# Changing a nanobody against a Nocardioides CBS domain protein

The target is a CBS domain-containing protein from Nocardioides: MNGCQTSSSRTARPVEDQAPAGPDPRVCDVMLRHPKVLDAQTTVDEARAALTNDHVHMVLLTEGSTLVGTLVRTDLPPPIQGSGQGSGPALMWSILRNRTVPSTMSAEAVQELLIERGLRRLAVVDRDGTLLGLMCLKRTRTGFCSDEDVASRAQSRAMSRQAAD

The starting binder is a 118-residue nanobody (VHH): QVKLEESGGGLVQAGGSLRLSCAASGSISSINVMGWFRQAPGKEREFVADINVNYSLTYYADSVKGRFTIYRDNYKNTVYLQMNSLKPEDTAVYYCNAYVFGTGEDYWGQGTQVTVSS

The two are predicted to dock like this:
């Protein structure tokens, strides 16, 4: 993955408090790199079920590695029991506009976009539409969930921060 | 904020055709999907067809595939249901439906009666 880093700008920027004069972290520095995805053939009923999980705020629909749609709960129709509509493709209801960001964007700018749009998630794609990750705004809206926050404590960050904190 | 006006229902003999129309007005820029449902007396409302108004993607109930076609005009504010090879089992009140992204709300027309005589 190299959407965040070019040979001329390969300067790793740790996510850190604002008190140091450190650079603003980019999307690639803080994004979840292994978001759960559903394939492009996912039905409305399947997508609705996934979004009923309190921890799933956005469904990512992919075709191979390409992001082809996103869904939040309010994008889907309310269920009408027995109607058969729910067997249709979720992709029909999906939205990409204003649901993606590039990996090189400032993480702070993405935080502002999420708040402005009333979203907790934005997909991270490259210029070809390849899914690179997911920006996950914490419930507190004060920062982002990282892969380390999800899988384990921020242990690797604690080691690098022993002087800062 | 969205209003739907249906037209085109009526009485037709089996094997015949009808075209339903649904015109949307009001705050139509947020409509994502429009479609048709139908309800026969004593039955649950059932899905007939959907169309995504931005990409013209369509989906049909199995009972109408190959006989019904949903499509829209160039301005994305009127949706049609062309119903061919009609059967008495297609007799129902047909309802237009529009779904608005962002709010999670849907809107329904008043319904138009389709009666297919044997």
């Amino acid at each position: 993955m190299n959407g965040c880093q070019t040979s001329s700008s390969r300067t790793a920027r740790p996510v850190e408090d604002q008190a140091p004069a450190g650079p603003d972290p980019r999307v690639c520095d803080v994004m979840l790199r292994h978001p759960k995805v559903l394939d492009a053939q996912t039905t409305v009923d399947e997508a609705r079920a996934a979004l009923t999980n309190d921890h799933v705020h956005m469904v990512l629909l992919t075709e191979g590695s390409t992001l082809v749609g996103t869904l939040v709960r309010t994008d889907l129709p309310p269920p009408i029991q027995g109607s058969g509509q729910g067997s249709g493709p979720a992709l029909m209801w999906s939205i990409l506009r204003n649901r993606t960001v590039p990996s090189t964007m400032s993480a702070e700018a993405v935080q502002e976009l999420l708040i402005e749009r009333g979203l907790r998630r934005l997909a991270v794609v490259d210029r070809d539409g390849t899914l690179l990750g997911l920006m996950c705004l914490k419930r507190t809206r004060t920062g982002f969930c990282s892969d380390e926050d999800v899988a384990s404590r921020a242990q690797s960050r604690a080691m690098s921060r022993q002087a800062a904190d | 904020q969205v209003k739907l006006e249906e037209s085109g229902g009526g009485l037709v003999q089996a094997g015949g055709s009808l075209r339903l129309s649904c015109a949307a007005s009001g705050s139509i820029s947020s409509i994502n999907v429009m479609g048709w449902f139908r309800q026969a007396p004593g039955k649950e409302r059932e899905f007939v067809a959907d169309i995504n108004v931005n990409y013209s993607l369509t989906y049909y109930a199995d009972s109408v595939k190959g006989r019904f076609t949903i499509y829209r005009d160039n301005y994305k504010n009127t949706v049609y249901l062309q119903m061919n090879s009609l059967k008495p089992e297609d007799t129902a009140v047909y309802y237009c439906n529009a779904y608005v992204f962002g709010t999670g709300e849907d809107y329904w027309g008043q319904g138009t009666q389709v009666t297919v005589s044997s």

The site runs from target Thr74 to Ile95, through short helical pieces and loops. It offers nonpolar side chains, including Pro77, Pro78, Ile80, Met92 and Trp93, along with backbone groups available for hydrogen bonds. The nanobody meets it with all three CDR loops and some framework residues. Numbering is sequential along each chain, with no antibody scheme applied.

All structures and binding effects here are computed rather than measured, so they may be mistaken.

## Mutant 1: V33Y and F101L

If the binder is changed by V33Y and F101L, it is predicted to bind far less strongly. In the starting design, Val33 in CDR1 rests against target Met92 and Trp93, and Phe101 in CDR3 against target Ile95. The mutant cannot be placed reliably, so its contacts are unknown. Tyrosine may be too bulky for the valine's space, but the two changes cannot be separated. The starting design remains the running best.

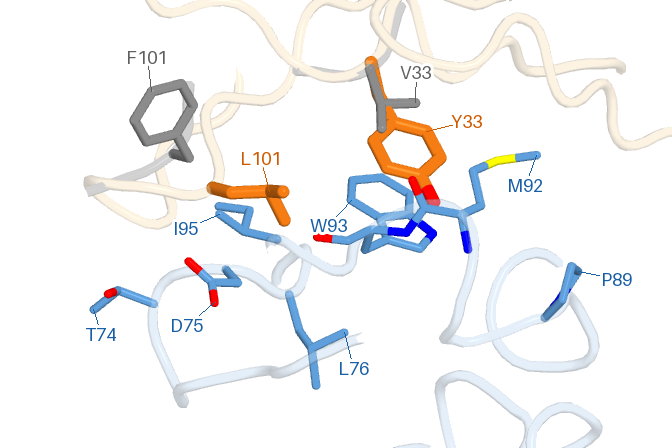
V33Y and F101L laid onto the earlier pose near target Met92, Trp93 and Ile95, with old side chains gray, new ones orange and target residues blue. In every panel, a dashed line is a polar contact in that particular model; the discussion ignores those that don't recur across predictions.

## Mutant 2: N32Q

It seems from the prediction that the N32Q variant binds more strongly than the running best. Binder Asn32 in CDR1 hydrogen-bonds to the backbone of target Trp93. Glutamine keeps that bond, also bonds to the backbone of target Ser94, and lies against Trp93. Its extra methylene probably gives the same amide more reach and some surface for packing. N32Q is carried forward.

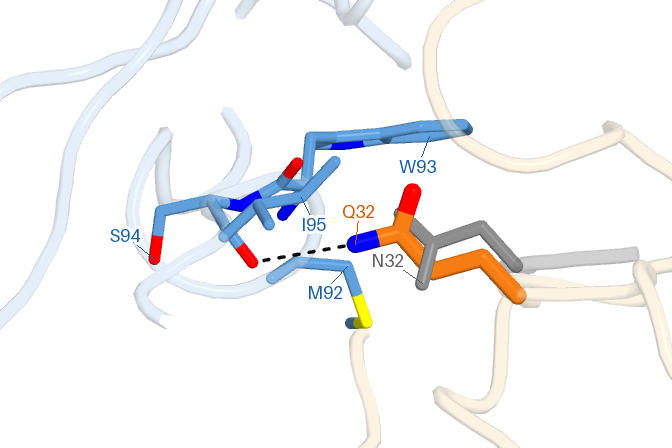
N32Q beside target Met92, Trp93, Ser94 and Ile95.

## Mutant 3: F101A and D106Q

What is modeled here is F101A with D106Q, and it appears to enhance binding. Shrinking binder Phe101 to alanine gives up most of its contact with target Ile95. Further along CDR3, Asp106 only grazes target Pro78 in the running best, whereas Gln106 settles against it. A backbone hydrogen bond between binder Phe47 and target Ser83 is lost.

A longer, neutral side chain plausibly suits a proline ring better than a carboxylate does, though either change could account for the gain. Both join N32Q in the running best.

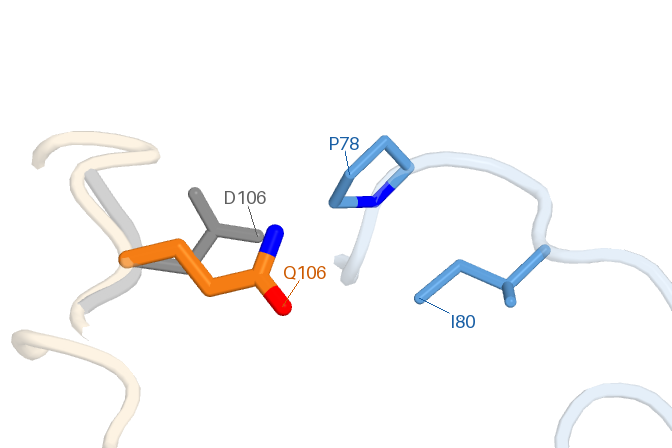
D106Q beside target Pro78 and Ile80.

## Mutant 4: L57P and Y59I

If the running best takes L57P and Y59I, it is expected to bind much less strongly. In CDR2, Leu57 contacts target Met92, and Tyr59 lies across target Ser87, Gly88 and Pro89. No dependable pose emerges for the mutant. Proline may distort the CDR2 backbone, and isoleucine lacks tyrosine's flat face, so either could be responsible. Neither is kept.

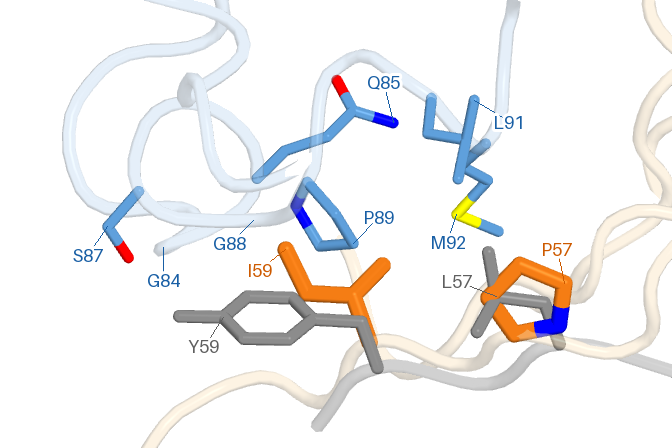
L57P and Y59I near target Ser87, Gly88, Pro89 and Met92.

## Mutant 5: L57V

The L57V variant seems, as modeled, to bind about as strongly as the running best. The shorter valine hardly reaches target Met92. Meanwhile, binder Phe47 regains its backbone bond to target Ser83, and binder Trp108 comes against target Ile80, which may offset the loss. With no clear gain, leucine stays.

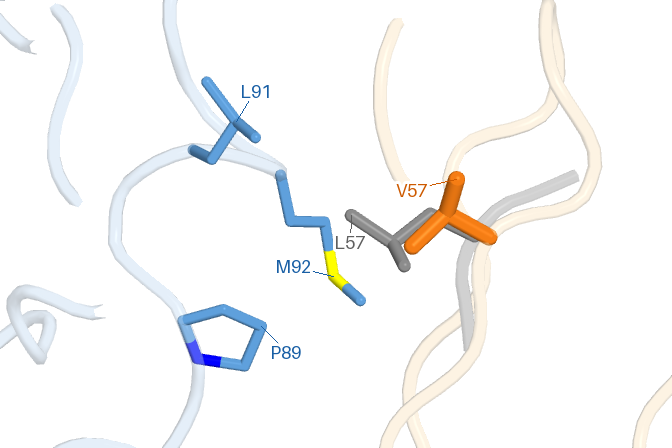
L57V beside target Pro89, Leu91 and Met92.

## Mutant 6: Y59E

The change modeled in this case is Y59E, and it appears to impair binding severely. The binder loses the ring that covers target Ser87, Gly88 and Pro89, and no longer has a well-defined position on the target. Glycine and proline make a good resting surface for an aromatic ring, while that stretch has no positive charge to pair with glutamate. This mismatch is the likely cause, and Tyr59 is retained.

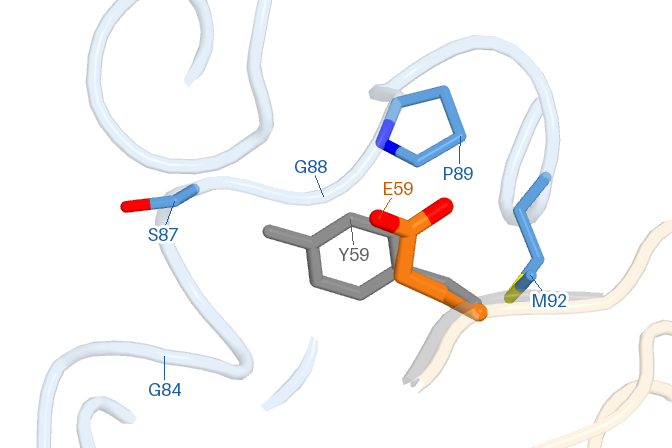
Y59E laid onto the earlier pose near target Ser87, Gly88 and Pro89.

## Mutant 7: D50S

With D50S, the binder is predicted to bind less strongly. Asp50 in CDR2 hydrogen-bonds to target Gln85 and sits against target Met92. Serine loses the bond and only brushes Met92, presumably because it is too short. Binder Gln106 also loses its packing against target Pro78. The change is dropped.

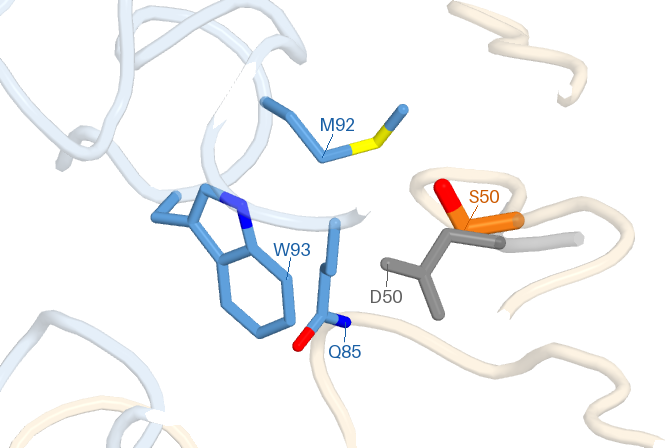
D50S beside target Gln85, Met92 and Trp93.

## Mutant 8: D50Y

It seems that the modeled D50Y variant binds less strongly than the running best. Like aspartate, tyrosine hydrogen-bonds to target Gln85 and contacts Met92, and it adds packing against target Gln85 and Trp93. These local contacts do not explain the decline. As with serine, the negative charge is gone and binder Gln106 loses its hold on target Pro78, and either might matter. Asp50 stays in the binder.

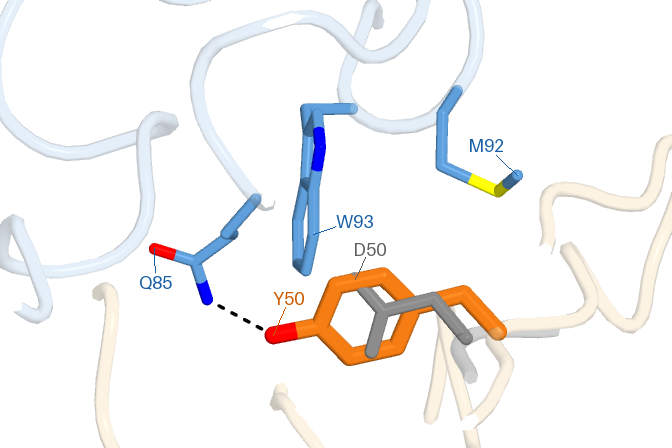
D50Y beside target Gln85, Met92 and Trp93.

## Mutant 9: D50L and Y99K

Here D50L and Y99K are modeled together, and they appear to weaken binding greatly. Tyr99 in CDR3 normally hydrogen-bonds to the backbone of target Thr74 and Leu76 while nestling against Leu76, Pro77 and Trp93. The mutant gives no trustworthy pose to compare. Leucine cannot make binder Asp50's side-chain bond to target Gln85, and lysine brings charge to a largely nonpolar patch, so both are suspects. Neither is carried forward.

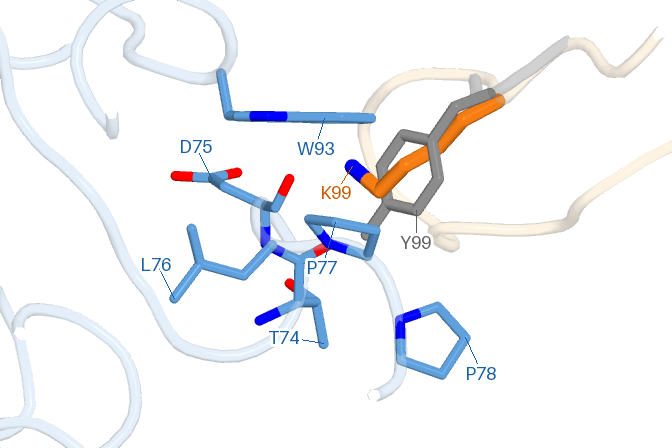
Y99K laid onto the earlier pose near target Thr74, Leu76, Pro77 and Trp93.

## Mutant 10: T58D and Y99K

If the binder is changed by T58D and Y99K, its predicted binding falls sharply. Binder position 58 only skims target Met92, as either threonine or aspartate. Binder Lys99 still lies against target Leu76, Pro77 and Trp93, but its hydrogen bonds go to the backbone of Thr74 and Asp75, where tyrosine's go to Thr74 and Leu76.

Such similar contacts do not explain so large a drop. A flexible, charged chain may be a poor substitute for a rigid ring, although a cost from T58D cannot be excluded. The running best is unchanged.

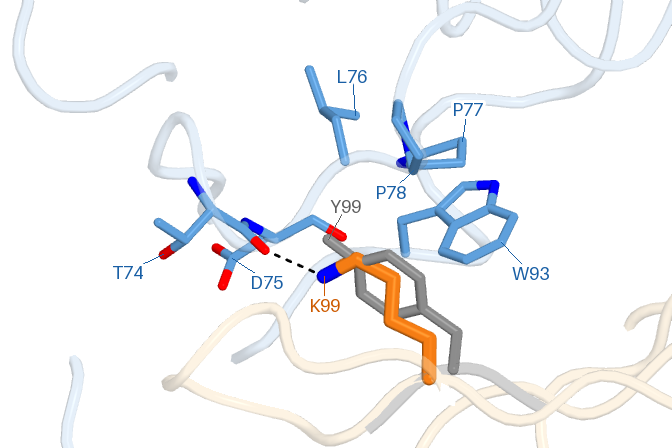
Y99K among target Thr74, Asp75, Leu76, Pro77 and Trp93.

## Mutant 11: G104A

The G104A variant seems to bind about as strongly as the running best in the prediction. Gly104 in CDR3 shares a backbone-to-backbone hydrogen bond with target Thr74. Alanine loses it and makes only glancing contact with target Thr74 and Pro78, which suggests that this bond is dispensable. Glycine is kept.

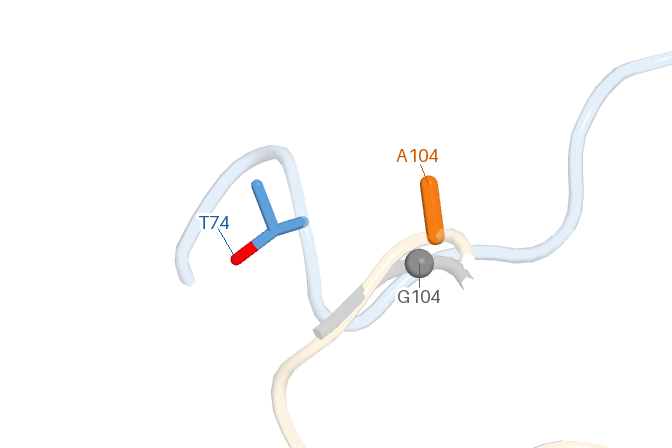
G104A beside target Thr74.

## Mutant 12: N52Y

What is modeled in this case is N52Y, and it appears to impair binding heavily. Asn52 in CDR2 hydrogen-bonds to the backbone of target Met92. With tyrosine there, the binder finds no convincing placement. A short amide can work close to the target's main chain, where a large ring probably crowds the interface. The binder keeps Asn52.

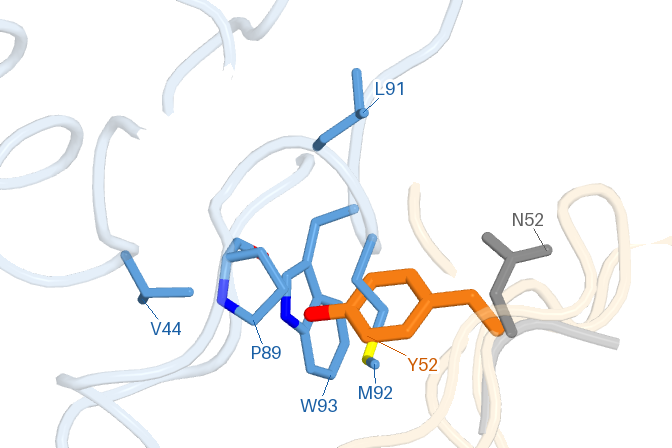
N52Y laid onto the earlier pose near target Leu91, Met92 and Trp93.

## Mutant 13: V33I and L57Y

Given V33I and L57Y, the binder is expected to bind less strongly. The partners are the same before and after: binder position 33 meets target Met92 and Trp93, and position 57 meets Met92. The contacts therefore offer no clear cause. Both changes add bulk around the same methionine, so one or both may spoil an already snug fit. Neither is kept.

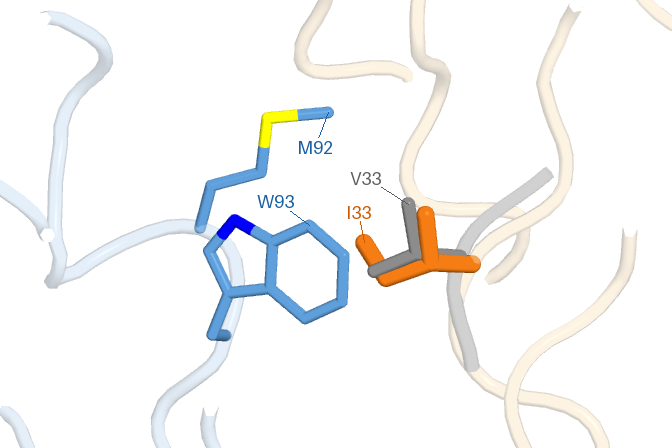
V33I beside target Met92 and Trp93.

## Mutant 14: D50S and L57K

It seems from the computed result that the variant with D50S and L57K binds far less strongly than the running best. It also sits differently on the target. Binder Asp50's contacts with target Gln85 and Met92 give way to a serine against target Pro89, and binder position 57 leaves target Met92 for Gln41.

D50S is already unfavorable alone, and a charged lysine beside the methionine may compound the problem. Both changes are discarded.

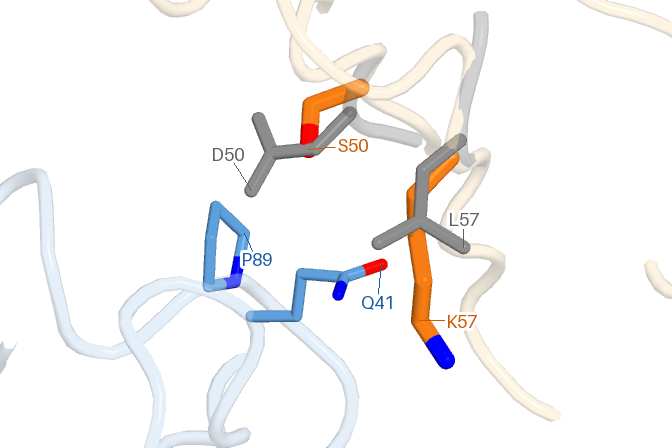
D50S and L57K near target Gln41 and Pro89, with the old binder laid onto the new pose.

## Mutant 15: G102F

This time G102F is modeled, and it appears to leave binding roughly unaffected. The backbone of Gly102 in CDR3 hydrogen-bonds to target Thr74. Phenylalanine trades that bond for packing against target Ile95, Arg97 and Arg99. Elsewhere, binder Asp50 gains contact with target Trp93, while binder Gln106 comes off target Pro78. The gains and losses may simply cancel, and the change is not adopted.

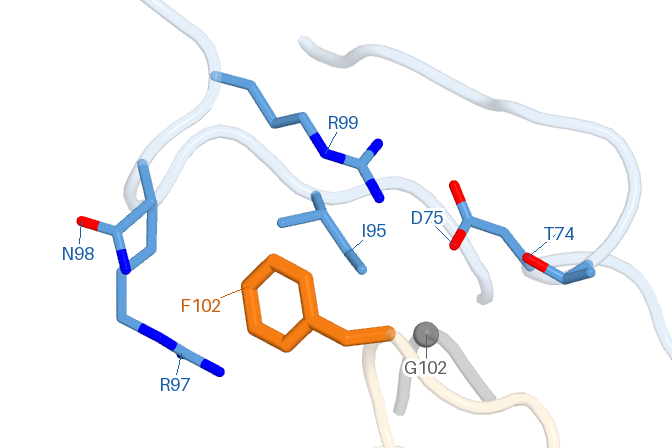
G102F near target Thr74, Ile95, Arg97 and Arg99.

## Mutant 16: L57P and G104N

If L57P and G104N are introduced, binding is predicted to be far weaker. In the running best, Leu57 contacts target Met92 and Gly104 bonds to target Thr74, but the mutant's placement is too uncertain to say what replaces them. Both mutants containing L57P behave this way, which casts suspicion on proline's constrained backbone. Neither tests it alone, however, and tolerance of alanine at binder position 104 need not extend to asparagine. The running best stands.

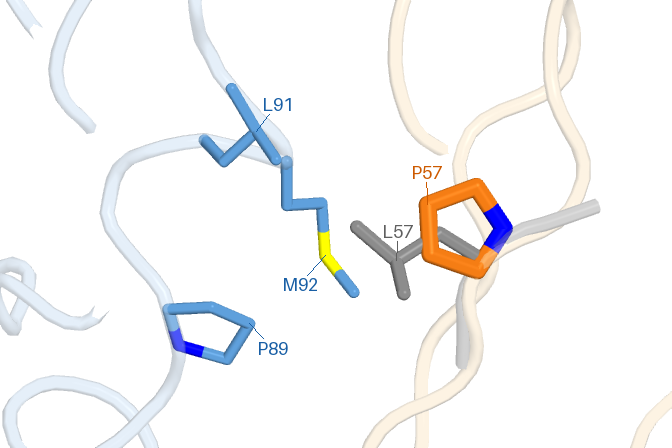
L57P laid onto the earlier pose near target Pro89, Leu91 and Met92.

## Mutant 17: N54R and L57F

The variant with N54R and L57F seems, as modeled, to bind much less strongly than the running best. Asn54 in CDR2 has no consistent target contact, but arginine there brings a positive charge close to target Arg97. Binder Phe57 retains little of leucine's contact with target Met92, and binder Tyr59 no longer rests on target Ser87. Charge repulsion and poorer packing could both contribute. Neither change is kept.

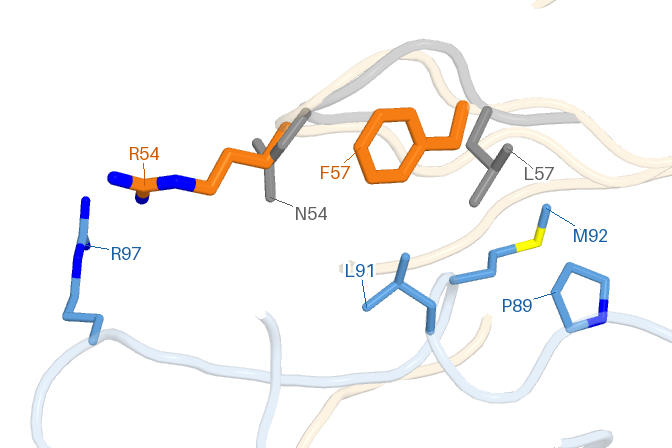
N54R and L57F near target Pro89, Met92 and Arg97.

## The best design and what the target wants

The best design overall is mutant 3, which carries N32Q, F101A and D106Q. It is predicted to bind far more strongly than the starting nanobody, and its interface is modeled with confidence.

Its sequence is: QVKLEESGGGLVQAGGSLRLSCAASGSISSIQVMGWFRQAPGKEREFVADINVNYSLTYYADSVKGRFTIYRDNYKNTVYLQMNSLKPEDTAVYYCNAYVAGTGEQYWGQGTQVTVSS

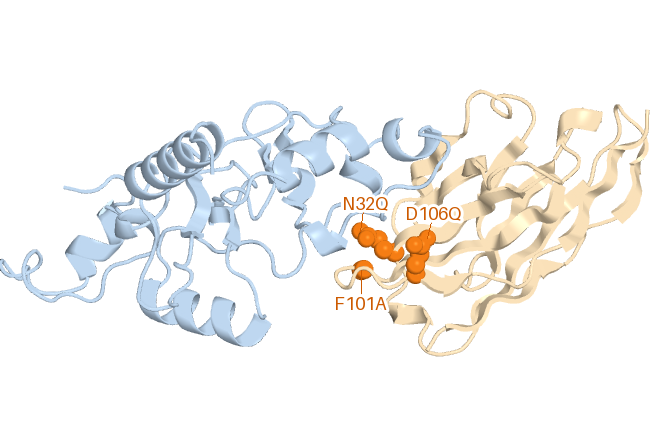
The final complex, with the target pale blue, the binder pale orange and the side chains changed by N32Q, F101A and D106Q as orange spheres.

The predictions favor a binder that surrounds target Met92 and Trp93 with modest aliphatic side chains and bonds to the nearby backbone through amides. Binder Val33 and Leu57 supply the packing, with valine also tolerated at 57. Binder Gln32 and Asn52 supply the amides, and N32Q is the only gain traced to a single change. Binder Asp50, facing target Gln85, is preferred to serine or tyrosine.

Around that center, the predictions favor keeping the aromatic rings: binder Tyr59 over target Ser87 to Pro89, and binder Tyr99 against target Leu76, Pro77 and Trp93. The evidence for Tyr99 comes only from paired changes. Framework Phe37 and Phe47 contact target Ile80 and Gln85 but are untested. Elsewhere in CDR3, Ala101 and Gln106 are favored as a pair, while phenylalanine at 102 or alanine at 104 makes little difference.

On the binder, the predictions argue against glutamate at 59 and a bulky ring at 52. Less certainly, because these come from paired changes, they also disfavor extra bulk at 33, lysine at 99, a positive charge near target Arg97, and proline, lysine or an aromatic at 57.